Reading mutations in a minibinder against an ASCH domain-containing protein

The target is an ASCH domain-containing protein, or one domain of it: MKTHELKIKPQYFWDVICDIKTFEARKNDRNFEVGDIITLREFENGKFTGKSINVEIVYILNDEEYCKEGYVVLGFKLRLDLGGAL

The starting minibinder is: SKERKLMRRRLKEMLKIWKKIALLAKKLPPHLQKFVYDIGKSVFFENFPSGDMEAVVEMLRKVIKKTEDPKIREKFKEILKEAKKEAKKQKQ

Computed backbone of the complex, before any changes:
């Protein structure tokens, strides 16, 4: 299990938190695997806002018929349990 | 722990209501969509990880006040009723 940090725009960040956006199209440059954690860090106007959310990859679409060369679509679910010390 | 499980359950219930709010907000004028987005995000992070539904109830009252379309306003009132029920459960 690996953890990846990715930037996300504020509009998409909220859609992920609301469980409406359950996927991200990303360059396949980090050896993504099902079960890996992504920390999506909100990024606006050239800086991080300080907010983030954790998601778990549950599906990877890596098919050249449907994906731009070098890209994958990552399907994920929220991992709110990983959001800090409780 | 039972406390962590309770907080996760409350967060899940809160997010079910947030999803309904977010989907309905798509039908609002753009400036009201931004209003819902900004205060929803603020409320979520100010109440993470507790999942306090009273904060959602207060936010919904503000959204209803600003919603001009009576059909959309009535749908927000339905979501408000659901949020109030969950807030009551959190108290006992």
């Amino acid at each position: 299990m690996k953890t990846h940090e990715l930037k996300i725009k504020p509009q998409y960040f909220w859609d992920v938190i609301c469980d409406i956006k359950t996927f991200e199209a990303r360059k396949n440059d980090r050896n993504f695997e099902v079960g890996d954690i992504i920390t999506l860090r909100e990024f606006e106007n050239g800086k991080f806002t300080g907010k983030s959310i954790n998601v778990e990859i549950v599906y990877i679409l890596n098919d050249e018929e449907y994906c731009k060369e070098g890209y994958v679509v990552l399907g994920f679910k929220l991992r709110l349990d990983l959001g800090g010390a409780l | 722990s039972k406390e962590r499980k309770l907080m996760r359950r409350r967060l899940k219930e809160m997010l079910k209501i947030w999803k309904k709010i977010a989907l309905l907000a798509k039908k609002l004028p753009p400036h009201l969509q931004k209003f819902v987005y900004d205060i929803g995000k603020s409320v979520f992070f100010e109440n993470f990880p507790s999942g306090d539904m009273e904060a959602v109830v207060e936010m919904l009252r503000k959204v209803i006040k600003k919603t001009e379309d009576p059909k959309i306003r009535e749908k927000f009132k339905e979501i408000l009723k659901e949020a109030k029920k969950e807030a009551k459960k959190q108290k006992q």

Every structure and outcome here is a computed prediction, and none is a laboratory measurement.

Binder Arg8 only grazes the target's Asp81, and Ser42 has no steady partner. Is a colleague right to expect Arg8Leu + Ser42Asn to bind more poorly than the start? No, it is predicted to bind more strongly, and it becomes the best design so far. Leu8 rests against Asp81, whose backbone gains a hydrogen bond from binder Arg4. Asn42 makes no lasting contact, so Leu8 seems the likelier contributor, though neither mutation is tested alone.

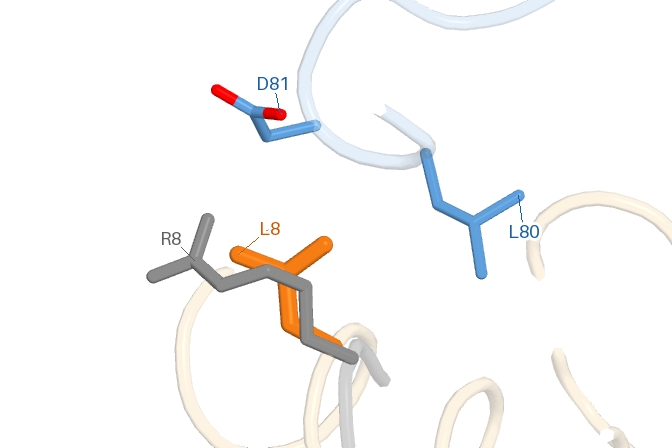
Arg8Leu, with the old side chain in gray, the new one in orange, and target Leu80 and Asp81 in blue. Only one of the repeated predictions is pictured each time, with dashes for its possible hydrogen bonds; the text counts only contacts that most of the models share.

Binder Tyr37 lies against target Pro10, Gln11 and Trp14 and hydrogen-bonds to Pro10's backbone, while loop residue Phe48 touches target Gly83. How would you rate Tyr37Arg + Phe48Tyr? It is predicted to outperform the best design so far, and both mutations carry forward. Arg37 keeps Gln11 and Trp14, and Tyr48 adds hydrogen bonds to the target backbone at Leu80 and Gly83. Its hydroxyl plausibly anchors the loop, although Arg37 may also help.

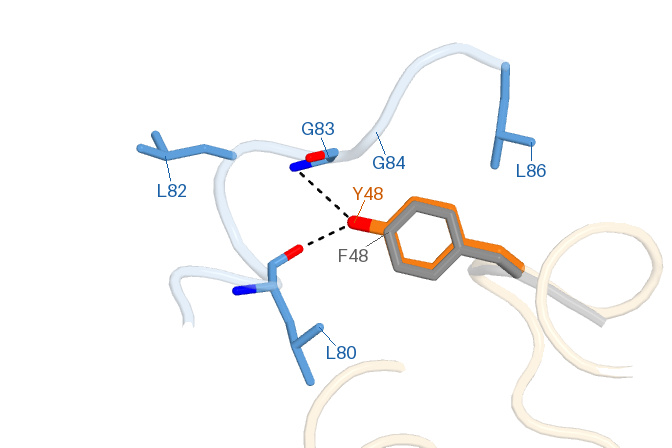
Phe48Tyr beside target Leu80, Gly83 and Leu86.

On the binder's second helix, Lys41 contacts target Phe13 and Trp14 and forms a salt bridge with Glu42. Would Lys41His make binding worse or better? Worse, in the prediction. His41 keeps the aromatic neighbors but loses the salt bridge, probably because histidine is shorter and mostly uncharged.

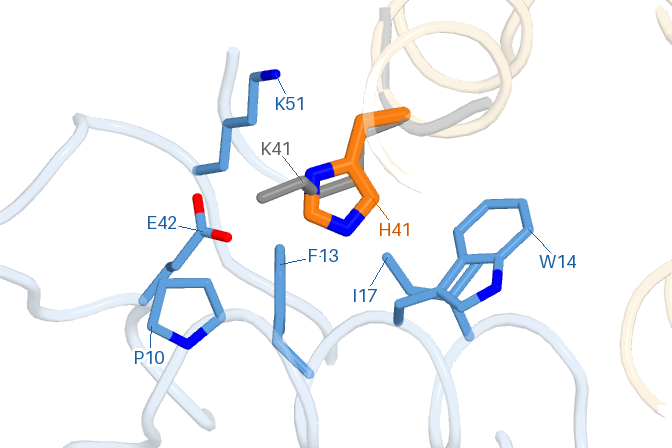
Lys41His near target Phe13, Trp14 and Glu42.

Binder Phe45 sits among target Phe13, Ile17, Lys51 and Leu86, and Tyr48 holds the target backbone at Leu80 and Gly83. Does Phe45Asn + Tyr48Gln enhance binding? No, predicted binding falls sharply. Asn45 hydrogen-bonds to Lys51 and Gln48 to Leu86's backbone, but the binder shifts and lets go of target Asp81. The new polar bonds apparently cannot replace the aromatic packing.

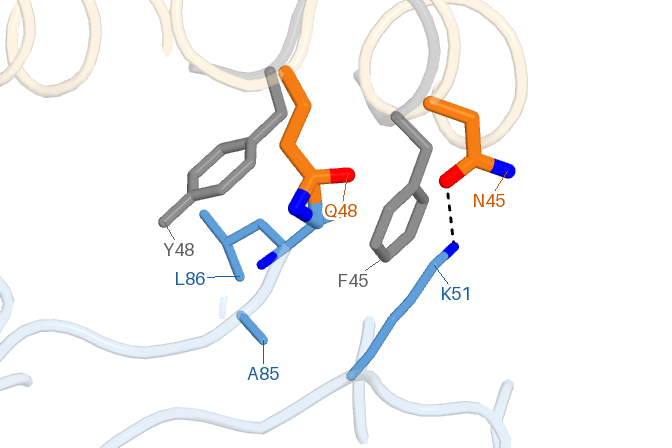
Phe45Asn + Tyr48Gln near target Lys51, Ala85 and Leu86, with the old binder overlaid on the new pose.

Binder Leu23 touches target Ile20, and Arg37 lies along target Gln11 and Trp14. True or false: Leu23Tyr + Arg37Asp would outperform the best design so far? False, it is predicted to do far worse. Tyr23 scarcely meets Ile20, and although Asp37 hydrogen-bonds to Trp14, binder Lys41 loses its salt bridge and binder Phe44 leaves target Ile17. Either mutation could be unsettling the second helix's fit.

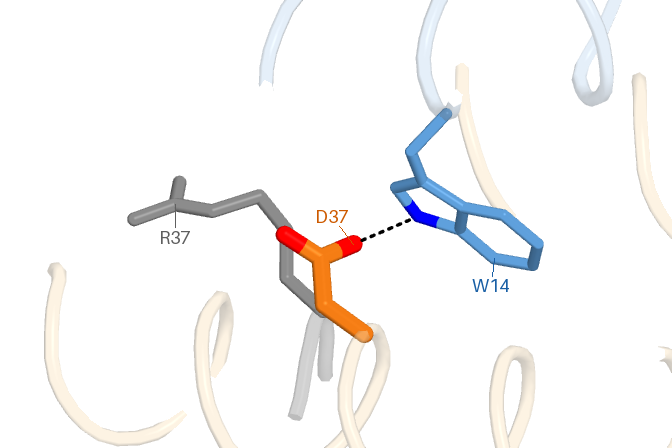
Arg37Asp beside target Trp14, with the old binder overlaid on the new pose.

Binder Leu8 contacts target Leu80 and Asp81, while Lys41 pairs with target Glu42. A colleague suspects that Leu8Lys + Lys41Phe weakens binding; do you agree? The prediction backs your colleague, by a wide margin. Lys8 finds no stable partner, and Phe41 touches target Phe13, Trp14 and Lys51 but cannot form a salt bridge. Binder Arg4 also loses its bond to Asp81, and Tyr48 its hold on target Gly83, so the damage probably has several sources.

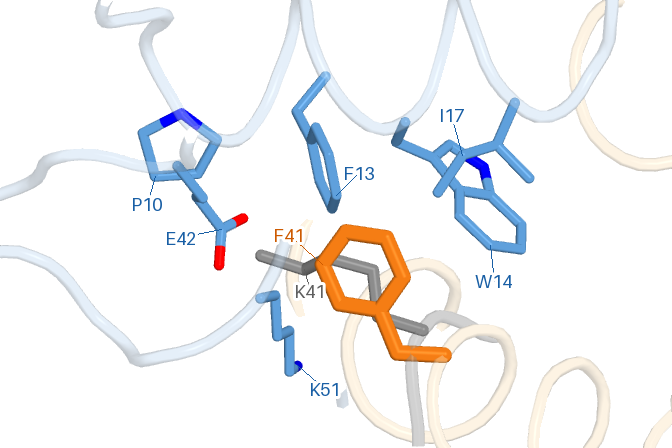
Lys41Phe among target Phe13, Trp14, Glu42 and Lys51.

On the binder's first helix, Ala22 meets target Cys18 and Leu23 meets target Ile20. How does Ala22Ile + Leu23Glu compare with the best design so far? It is expected to underperform badly. Ile22 contacts Ile20 instead of Cys18, Glu23 hardly reaches Ile20, and binder Lys26 loses its salt bridge to target Asp15. A charge may suit this nonpolar spot poorly, and branched isoleucine may fit awkwardly.

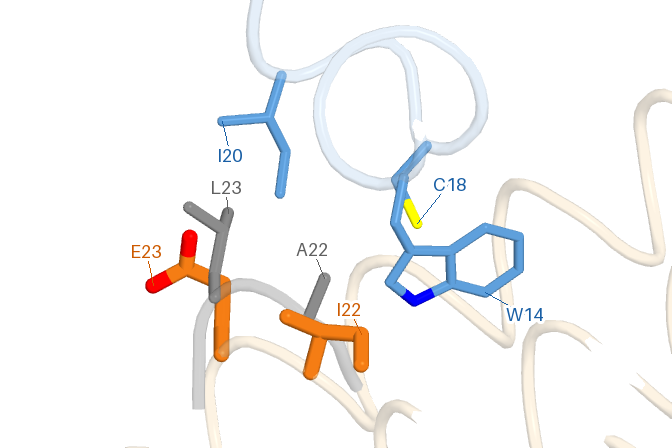
Ala22Ile + Leu23Glu facing target Trp14, Cys18 and Ile20.

Binder Leu23 covers target Ile20, and Phe45 spans target Phe13, Ile17, Lys51 and Leu86. Would Leu23Tyr + Phe45Thr be better or worse? Far worse, as modelled. Tyr23 still contacts Ile20, but Thr45 retains only Lys51, and binder Leu15 slips off target Leu80. Threonine is probably too small for this hydrophobic patch, though Tyr23 may share the blame.

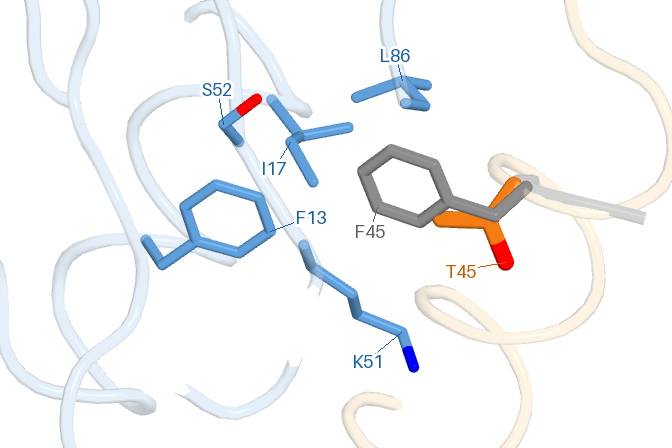
Phe45Thr near target Phe13, Ile17, Lys51 and Leu86.

Binder Arg4 hydrogen-bonds to the backbone of target Asp81, and Phe44 nestles against target Trp14, Ile17 and Ile53. Does Arg4Gln + Phe44Leu strengthen binding? No, computed binding is much weaker. Gln4 has no steady contact, Leu44 reaches only Ile17, and binder Tyr48 loses its bond to target Gly83. Leucine may leave space that the ring fills.

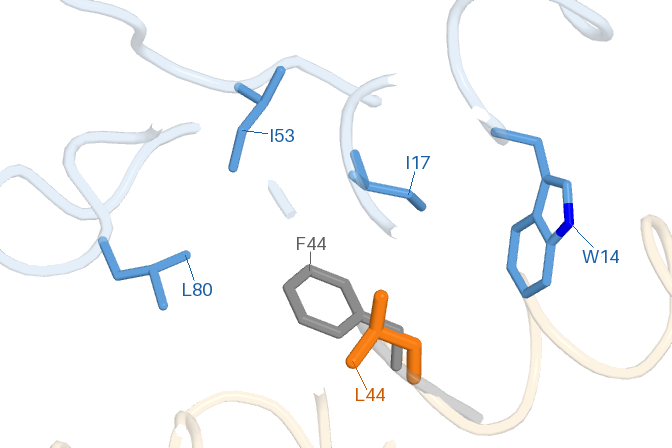
Phe44Leu beside target Trp14, Ile17 and Ile53.

Binder Arg4 both leans on and bonds to target Asp81. True or false: Arg4Lys alone would beat the best design so far? False, the two are predicted to roughly tie, and Arg4 stays. Lys4 makes no lasting contact, so that bond seems dispensable. This points toward Phe44Leu as the larger problem in the previous mutant.

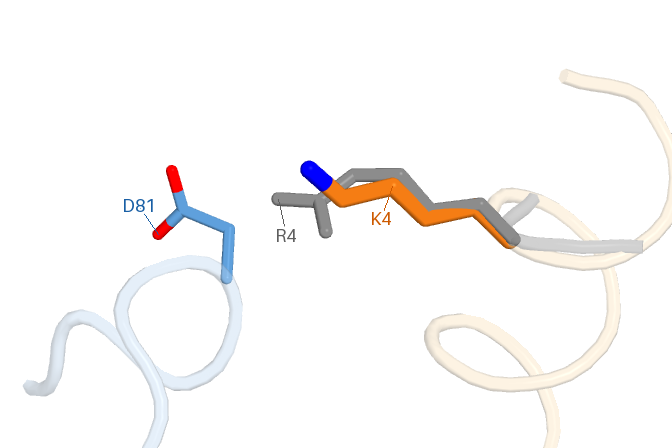
Arg4Lys near target Asp81.

Binder Leu11 rests on target Leu80, and Tyr48 bonds to the target backbone at Leu80 and Gly83. Is a colleague correct that Leu11Tyr + Tyr48Val binds more poorly? Yes, far more poorly in the prediction. Tyr11 loses steady contact, and Val48 touches only target Leu86. Valine has no hydroxyl, and both positions abandon Leu80, which likely explains the drop.

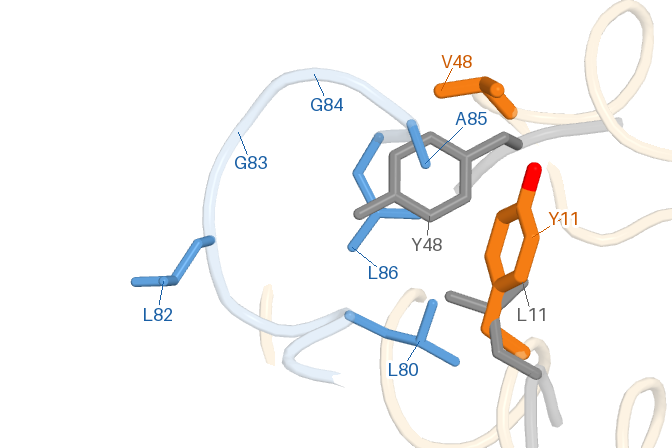
Leu11Tyr + Tyr48Val around target Leu80, Gly83 and Leu86.

Binder Lys26 forms a salt bridge with target Asp15, and Arg37 contacts target Gln11 and Trp14. What is your assessment of Lys26His + Arg37Phe? It is predicted to fall far short of the best design so far. The binder's placement is too uncertain for its contacts to explain why.

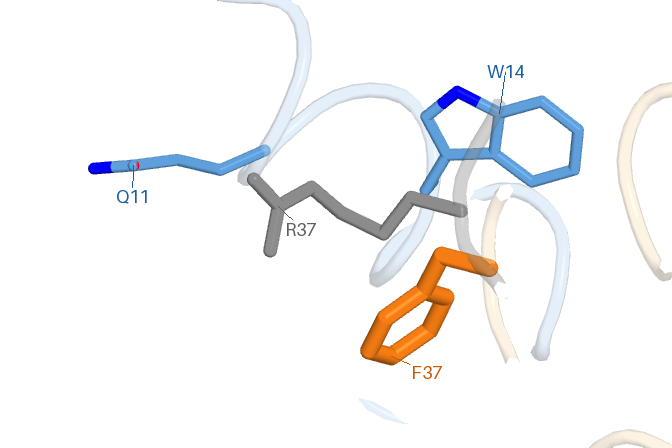
Arg37Phe with target Gln11 and Trp14.

Binder Lys26 and Lys41 pair with target Asp15 and Glu42, respectively. Would Lys26Ser + Lys41Tyr help or hurt? It hurts predicted binding. Ser26 has no regular partner, while Tyr41 lies against target Trp14, Glu42 and Lys51 and hydrogen-bonds to Glu42. A neutral side chain's hydrogen bond apparently does not make up for the lost charge pairing.

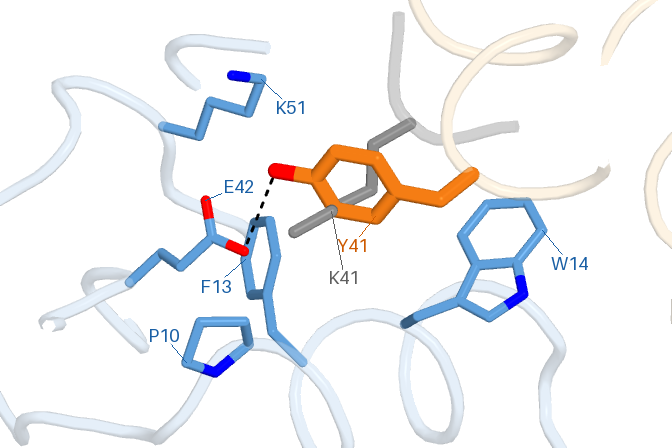
Lys41Tyr near target Trp14, Glu42 and Lys51.

Binder Trp18, on the first helix, presses against target Trp14. Does Trp18Leu enhance binding? Yes, predicted binding improves greatly, and this mutant becomes the best design so far. Leu18 still touches Trp14, while binder Met7, Ala22 and Phe44 gain contacts with target Leu86, Trp14 and Leu80, respectively. The smaller side chain probably lets both helices settle more snugly.

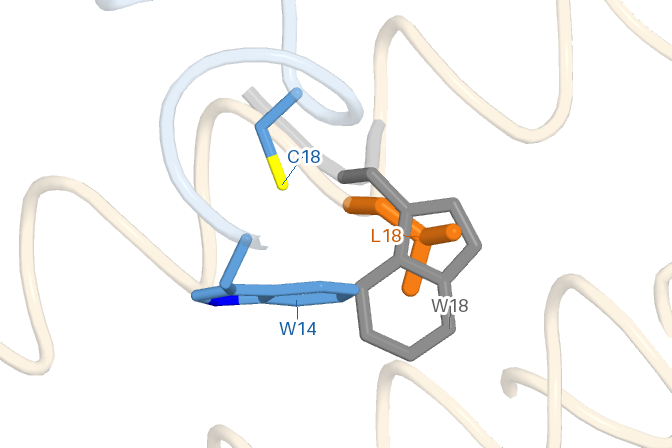
Trp18Leu beside target Trp14 and Cys18.

Binder Ala22 now touches target Trp14 and Cys18, and Arg37 touches target Gln11 and Trp14. True or false: Ala22Trp + Arg37Ser would outperform the best design so far? False, they come out about level in the prediction, and neither mutation is kept. Trp22 adds contact with target Ile20 and a hydrogen bond to Asp15, while Ser37 keeps only Trp14. Gain and loss may cancel.

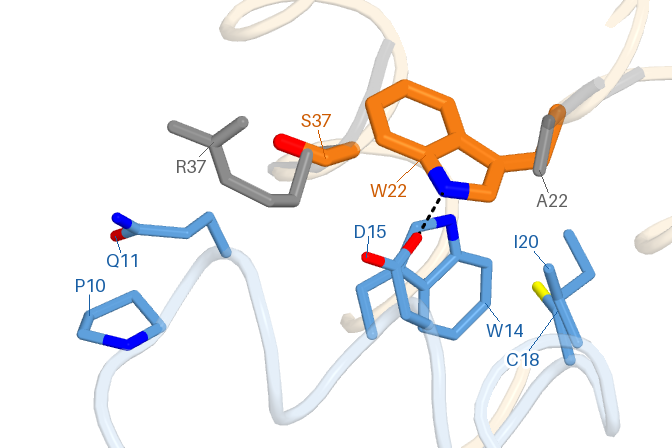
Ala22Trp + Arg37Ser around target Gln11, Trp14, Asp15, Cys18 and Ile20.

Binder Leu8 contacts target Leu80, Asp81 and Leu86, while Lys19 lies across target Cys18 and Ile20 and bonds to Asp19's backbone. Would you side with a colleague who expects Leu8Ile + Lys19Glu to bind less well? The prediction does. Ile8 retains only Asp81, and Glu19 merely brushes its neighbors. Isoleucine's shape may fit less well, and Asp19 may repel the glutamate.

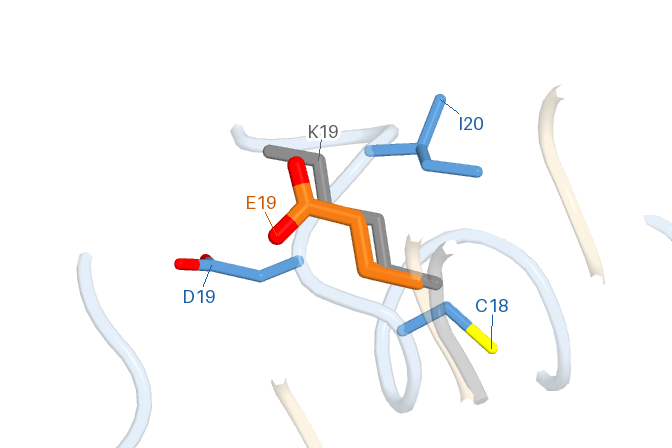
Lys19Glu facing target Cys18, Asp19 and Ile20.

Binder Lys26 pairs with target Asp15 and touches Ile20, and Lys41 pairs with target Glu42. How would you judge Lys26Ala + Lys41Glu? It is expected to roughly match the best design so far, which stays unchanged. Ala26 loses contact. Glu41 sits near the like-charged Glu42, but keeps target Phe13 and Trp14 and forms a salt bridge with target Lys51, which binder Asn42 now hydrogen-bonds as well. Switching partners plausibly offsets the losses.

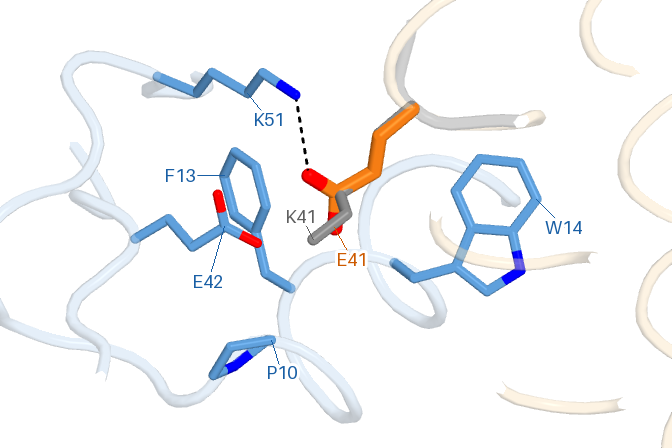
Lys41Glu among target Phe13, Trp14, Glu42 and Lys51.

The best design overall carries Arg8Leu + Trp18Leu + Tyr37Arg + Ser42Asn + Phe48Tyr. It is predicted to bind far better than the start, with a confidently modelled interface. Its sequence is: SKERKLMLRRLKEMLKILKKIALLAKKLPPHLQKFVRDIGKNVFFENYPSGDMEAVVEMLRKVIKKTEDPKIREKFKEILKEAKKEAKKQKQ

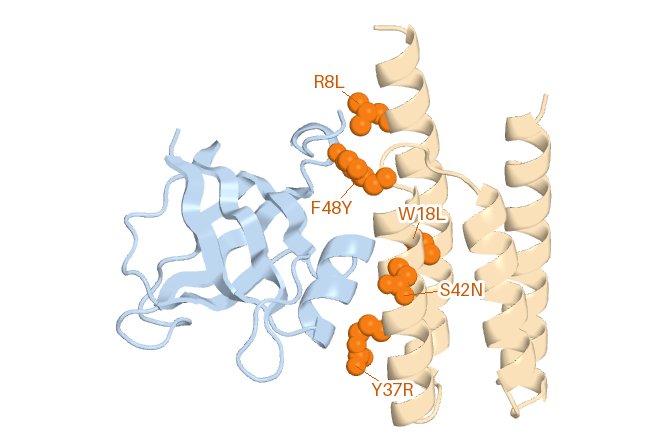
The whole final complex, with the target in pale blue, the binder in pale orange, and side chains that differ from the start as orange spheres.

The predictions favor a binder that covers the target's nonpolar surface around Phe13, Trp14, Ile17, Ile20 and Leu80 with well-sized side chains. The clearest preference is leucine over tryptophan at binder position 18. Evidence from paired mutations also supports leucine at 8 and 23, phenylalanine at 44 and 45, lysine at 19, and tyrosine at 48 to bond with the target backbone. Binder position 41 appears to want a charged side chain with a partner, either lysine for target Glu42 or glutamate for target Lys51.

There is some freedom at binder positions 4, 22, 26 and 37, where certain substitutions leave predicted binding about level. The predictions discourage small or polar replacements for the rings at 44, 45 and 48, uncharged residues at 41, and acidic residues at 19, 23 or 37, though most of these warnings come from pairs in which either mutation could be responsible.